Designing a minibinder against ClpS

A methionine lies exposed on a helix of our target, the ATP-dependent Clp protease adapter protein ClpS from Alphaproteobacteria. Our 76-residue starting binder covers that helix and reaches onto the neighboring strands.

The target sequence: MSDIDTKPQAVERTKTKQPPLYKVILLNDDYTPREFVVVVLKAVFRMTEEQSYRVMMTAHQLGVCVVATYTRDIAESKTTEANDMGRSAGHPLEFSTEPEE

The starting binder: QSFEELDRRFFSEEEREQIKKIRQINKELKKIERRLGGGSKRERIRILLKAPKMDLESLEKLLEIAKAKLAALEAQ

The predicted pose of the binder on its target:
């Protein structure tokens, strides 16, 4: 019994109900110390040391790097937390959010 | 843990060559963006996030568009 499955087109629409995802991105600046960027990546985004250096180096060399992907509220909360750490330390550190597509 | 060591660890020779070109274009675009009020910044970020190494051509095209906009603005 089963499956004369009638039609695959419905499968494509079942994903329209998932909440949209957002990227948190790191924007390079010439003033925030590189080690401080690594500290923030580890503390806020729970990256390993190696991942943190890779993200920091990518942002330094290319100007931007994707840090992580979350639902909107979490991405905004993480972005705010990371930016607040920079401000509290006197650095112009900037993380931002972008829709994932 | 030196910068040079990290650079070689995370990027291939070919990627490092492309990065040099990308960094030059980014510097020029940032100068133009400051004069135009940031008109090309979002598109530059989008290009860099999707295929930064292999999309040098898109960055070069964006730079030419930004230069033309600046020239037109300064002529008026």
């Amino acid at each position: 019994m089963s499956d004369i499955d009638t039609k695959p087109q419905a499968v494509e629409r079942t994903k329209t109900k998932q909440p949209p995802l957002y990227k948190v991105i790191l924007l390079n600046d010439d003033y925030t110390p590189r080690e401080f960027v690594v500290v923030v990546l580890k503390a806020v985004f729970r990256m390993t040391e190696e991942q943190s250096y890779r993200v920091m180096m990518t942002a330094h060399q290319l100007g931007v790097c994707v840090v992580a992907t979350y639902t909107r509220d979490i991405a905004e909360s993480k972005t705010t937390e990371a930016n607040d750490m920079g401000r509290s330390a006197g650095h112009p550190l900037e993380f931002s959010t972008e829709p994932e597509e | 843990q030196s910068f040079e060591e990290l650079d070689r660890r995370f990027f291939s020779e070919e990627e490092r060559e492309q990065i040099k070109k990308i960094r030059q274009i980014n510097k020029e675009l940032k100068k133009i963006e400051r004069r135009l009020g940031g008109g090309s910044k979002r598109e530059r970020i989008r290009i860099l996030l999707k295929a930064p190494k292999m999309d040098l051509e898109s960055l070069e095209k964006l730079l030419e568009i930004a230069k033309a906009k600046l020239a037109a603005l300064e002529a008026q």

Every structure and every verdict on binding here is computed, not measured. Each design is compared with the best so far, the parent sequence, and its mutations carry forward only if it does better.

1. For glutamate in place of Arg23 and valine in place of Ile45, predicted binding is lower. Position 23 gives up its hydrogen bonds to target His60 and Gln61, the shorter valine no longer reaches target Leu27, and the binder shifts. Either mutation could be responsible.

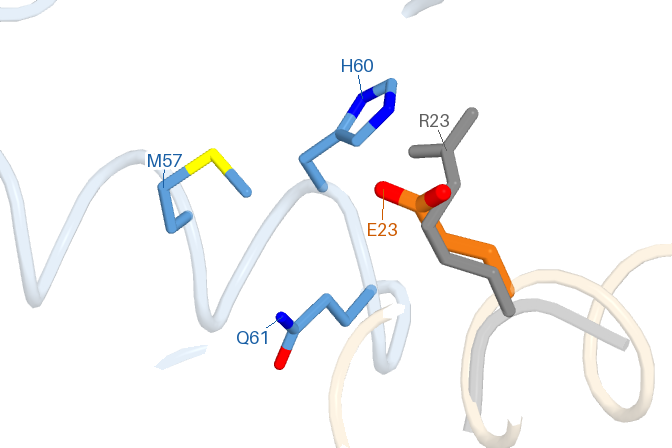
Glutamate (orange) in place of Arg23 (gray) near target Met57, His60 and Gln61 (blue), with the old binder laid onto the new pose. Dashes in these pictures mark polar contacts in a single prediction; some don't hold up in repeat predictions, and the text doesn't count them.

2. Next is phenylalanine in place of Asp7, and the predicted outcome is a gain of affinity. The aspartate hydrogen-bonds to target Gln61, whereas the ring lies against both Gln61 and that exposed methionine, Met57. Covering nonpolar surface seems worth more here than the hydrogen bond. This becomes the parent sequence.

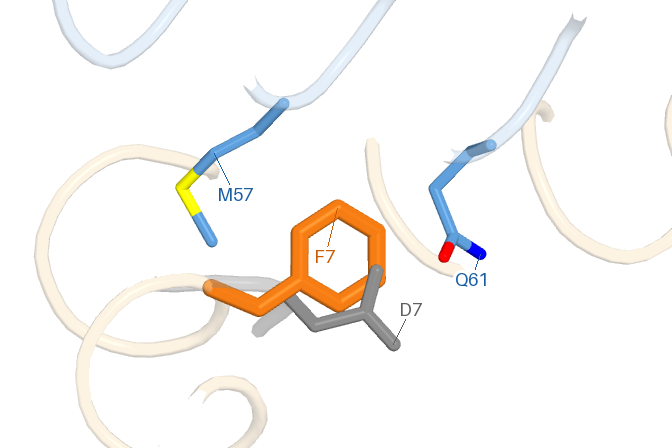
Phenylalanine in place of Asp7, beside target Met57 and Gln61.

3. Once we have methionine in place of Phe3, the modelled interaction is undermined. Methionine still meets target Arg34, Met57 and His60, but misses Gln61, which the ring reaches. Binder Asn26 also loses its hydrogen bond to the backbone of target Leu62.

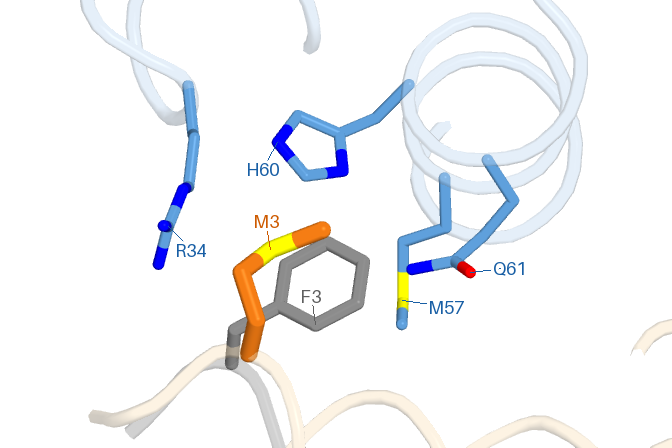
Methionine in place of Phe3, with target Arg34, Met57, His60 and Gln61.

4. In the design with glutamine in place of Glu15 and leucine in place of Ile22, the predicted hold is far weaker. Neutral glutamine cannot keep the salt bridge to target Arg54. Leucine still touches target Leu62, but its different branching may disturb binder Arg23 and Asn26, which lose hydrogen bonds to the target backbone.

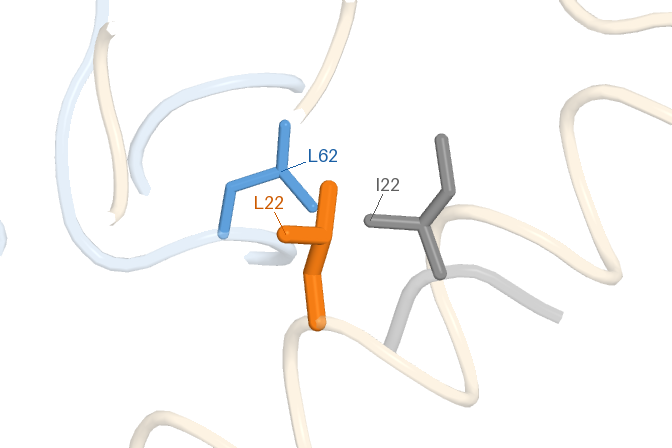
Leucine in place of Ile22, beside target Leu62.

5. Methionine in place of Phe3, valine in place of Ile19 and glutamate in place of Lys69 send predicted binding sharply down. Position 3 leaves target Gln61, and valine only grazes it, so poorer cover of that glutamine may contribute. Position 69 makes no lasting contact either way.

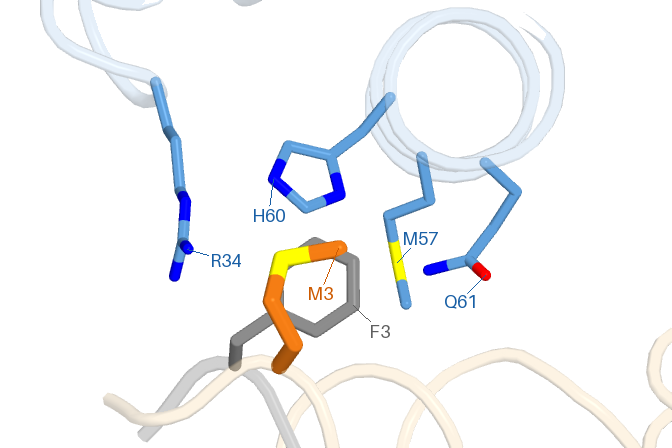
Methionine in place of Phe3, near target Arg34, Met57, His60 and Gln61.

6. With glutamate in place of Gln1, glutamate in place of Leu48 and tryptophan in place of Met54, the modelled hold loosens greatly. Position 1 still just brushes target Arg34. But position 48 lets go of target Leu62 and Val64, position 54 also leaves Leu62, and the binder shifts. A charge probably suits this greasy patch poorly, though tryptophan's bulk may matter too.

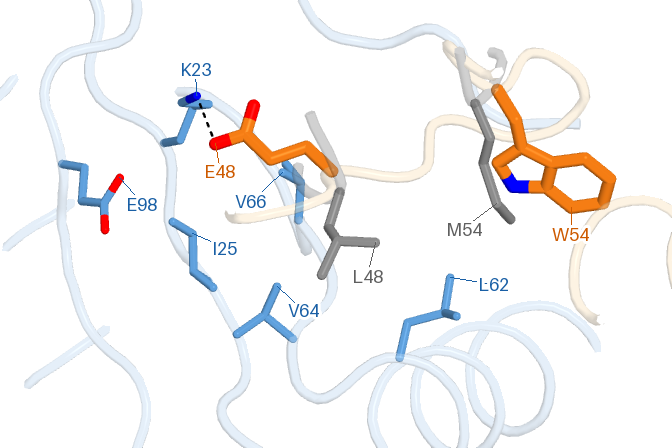
Glutamate in place of Leu48 and tryptophan in place of Met54, near target Ile25, Leu62, Val64 and Val66.

7. For glutamate in place of Phe10 and tryptophan in place of Phe11, predicted binding is far lower. In the parent sequence, these rings together cover target Glu50, Tyr53, Arg54 and Met57. The new binder cannot be placed reliably, so we can only suspect that glutamate is repelled by Glu50 or that tryptophan is too large.

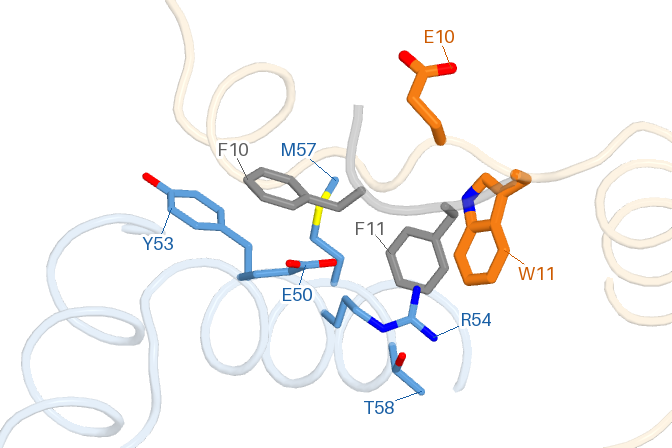
Glutamate in place of Phe10 and tryptophan in place of Phe11, laid onto the parent's pose near target Glu50, Tyr53, Arg54 and Met57.

8. Take glutamate in place of both Leu6 and Phe7, with glutamine in place of Leu48: the prediction is a large loss of affinity. Position 6 loses target Tyr53 and position 48 loses target Leu62, while Glu7 hydrogen-bonds to target Gln61. That bond apparently cannot repay the combined loss of hydrophobic packing.

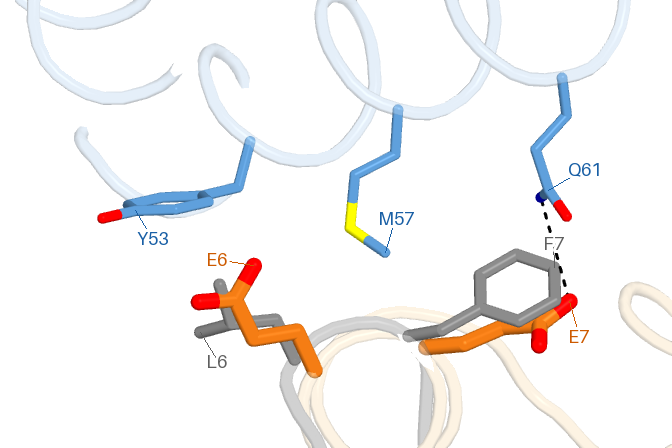
Glutamate in place of Leu6 and Phe7, with target Tyr53, Met57 and Gln61.

9. Once valine stands in place of Ile19, the computed interaction is weakened. Valine still meets target Gln61, but it is a carbon smaller and may fill the space less well. Elsewhere, binder Leu48 slips off target Leu62, and new salt bridges to target Glu98 do not appear to compensate.

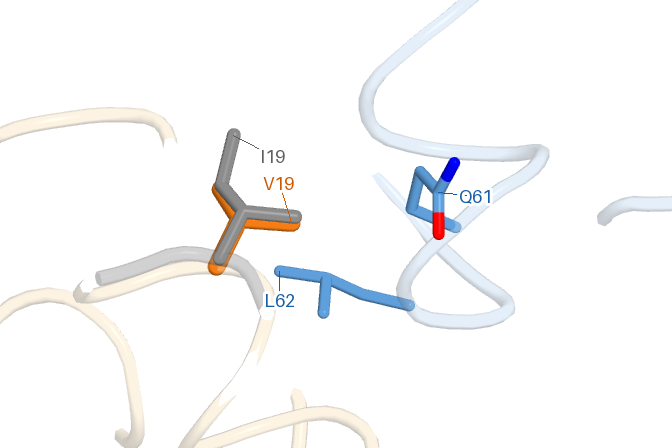
Valine in place of Ile19, beside target Gln61 and Leu62.

10. In the design with methionine in place of Phe3 and alanine in place of Lys50, the expected hold is weaker. Position 50 has no stable target contact before or after. Methionine again misses target Gln61, much as in design 3.

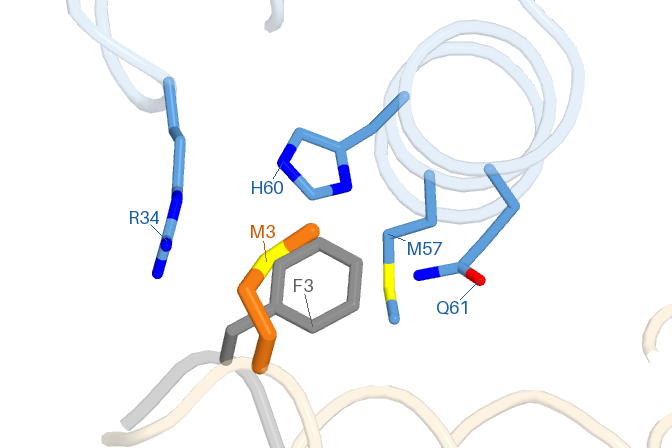
Methionine in place of Phe3, among target Arg34, Met57, His60 and Gln61.

11. Glutamate in place of Phe7 brings predicted binding down. It still touches target Met57 and, like the original aspartate, hydrogen-bonds to target Gln61. Both acids therefore trail phenylalanine, which suggests that this spot prefers a broad nonpolar face.

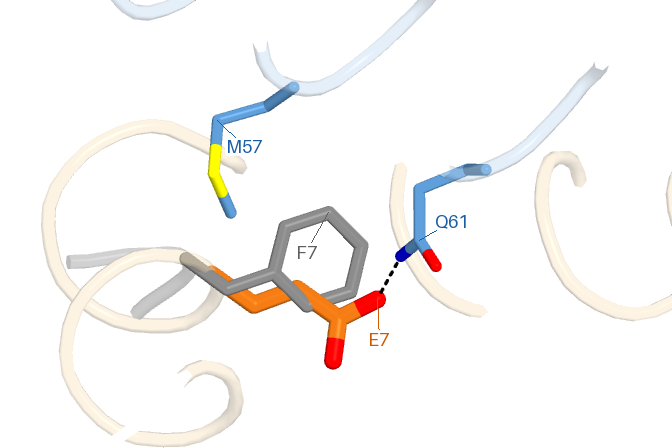
Glutamate in place of Phe7, beside target Met57 and Gln61.

12. With glutamate in place of Phe3 and tyrosine in place of Leu6, the predicted hold loosens greatly. Yet glutamate gains a salt bridge to target Arg34 and hydrogen bonds to target His60 and Gln61, and tyrosine keeps leucine's partners. Binder Phe7, however, comes off target Met57. The new polar bonds may not cover that loss and the cost of stripping water from a charge.

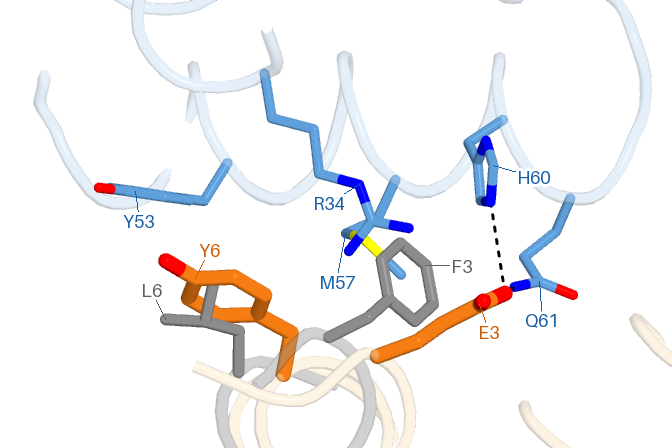
Glutamate in place of Phe3 and tyrosine in place of Leu6, with target Arg34, Tyr53, Met57, His60 and Gln61.

13. For aspartate in place of Phe11 and valine in place of Ile45, computed binding is far lower, and no dependable arrangement of the complex emerges. In the parent sequence, Phe11 rests on target Arg54 and Met57, while Ile45 only skims target Val64. The lost ring is the likelier cause, though neither mutation is tested alone.

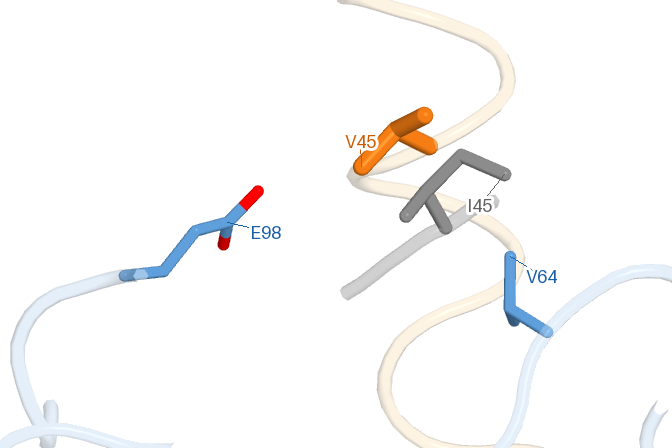
Valine in place of Ile45, laid onto the parent's pose near target Val64 and Glu98.

14. Now take lysine in place of Arg9 and proline in place of Glu13: the prediction is a gain of affinity. Arg9 only grazes target Glu49, and neither new residue makes a lasting contact, so the contacts do not explain this. Proline might steady the start of the binder's second helix. Both mutations join the parent sequence.

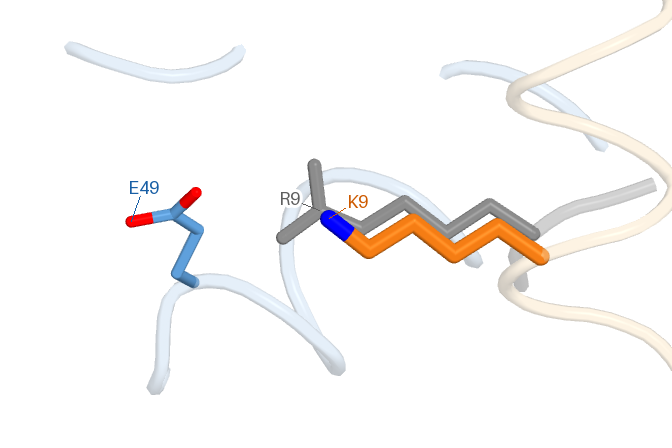
Lysine in place of Arg9, near target Glu49.

15. Once we have proline in place of Phe3 and valine in place of Ile19, the modelled interaction is severely undermined. Proline keeps target Arg34 but abandons Met57, His60 and Gln61, and binder Phe7 loses Met57 too. Uncovering that helix probably hurts. Valine stays on Gln61, but design 9 suggests it shares the blame.

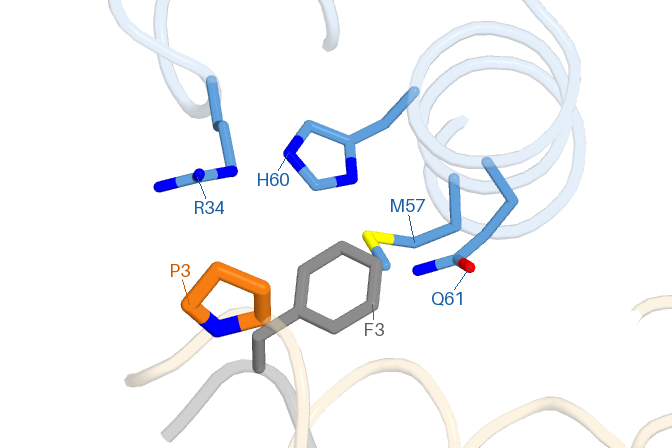
Proline in place of Phe3, with target Arg34, Met57, His60 and Gln61.

16. Threonine in place of Ser12 takes predicted binding down. Neither residue steadily touches the target, so the contacts offer no explanation. Perhaps a branched side chain fits the turn between the binder's first two helices less well.

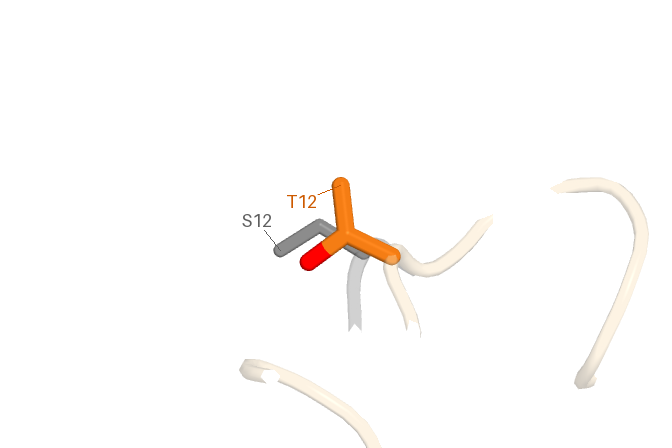
Threonine in place of Ser12, with no target residue close enough to draw.

17. With methionine in place of Phe3, glycine in place of Ser40 and methionine in place of Leu56, the predicted hold tightens. Binder positions 40 and 56 make no lasting target contact, while Met3 trades target Gln61 for target Met56. Binder Lys9 gains a salt bridge to target Glu50, and Phe10 settles against target Arg54 and Met57, though other contacts with Arg54 go. Methionine at position 3 loses by itself on an earlier parent, so we can credit only the combination. All three mutations are kept.

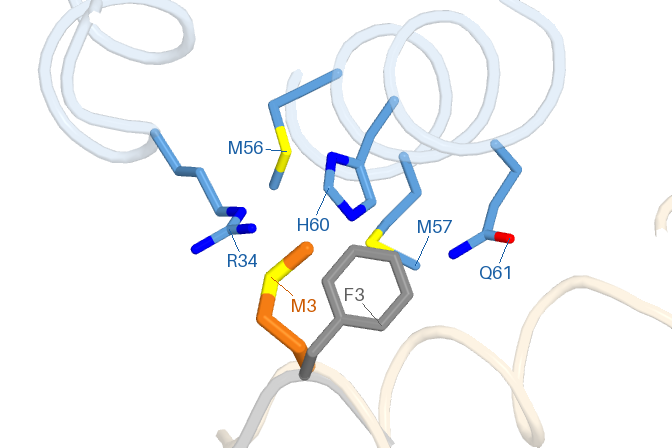
Methionine in place of Phe3, with target Arg34, Met56, Met57, His60 and Gln61.

Design 17 is the best overall, and is predicted to bind far better than the start. Its mutations give the binder Met3, Phe7, Lys9, Pro13, Gly40 and Met56.

Its sequence: QSMEELFRKFFSPEEREQIKKIRQINKELKKIERRLGGGGKRERIRILLKAPKMDMESLEKLLEIAKAKLAALEAQ

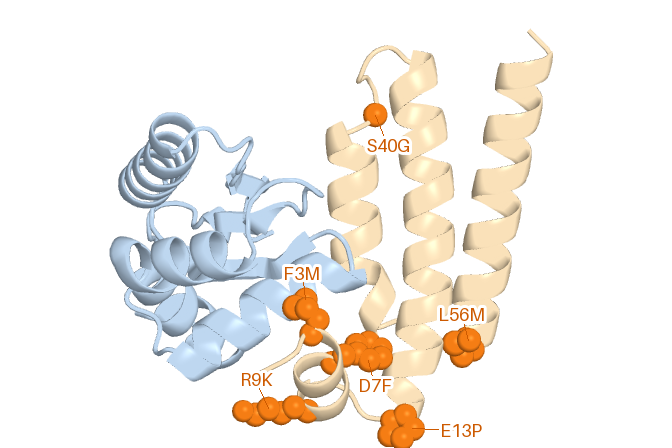
The final complex, with the target pale blue, the binder pale orange and the side chains that differ from the start as orange spheres.

So what does ClpS want? The predictions favor a hydrophobic cover around target Met57, made of binder Leu6 and phenylalanines at 7, 10 and 11, with the cleanest evidence at 7. Position 3 does best with a large nonpolar side chain, either phenylalanine or, in the final combination, methionine. They also favor keeping binder Ile19 and Ile22 against target Gln61 and Leu62, Arg23 bonded to the target backbone, and Ile45, Leu48 and Leu49 on the target's nonpolar strands. They argue against acids at the binder's packing positions, even where new hydrogen bonds form, against shortening Ile19, and against threonine at 12.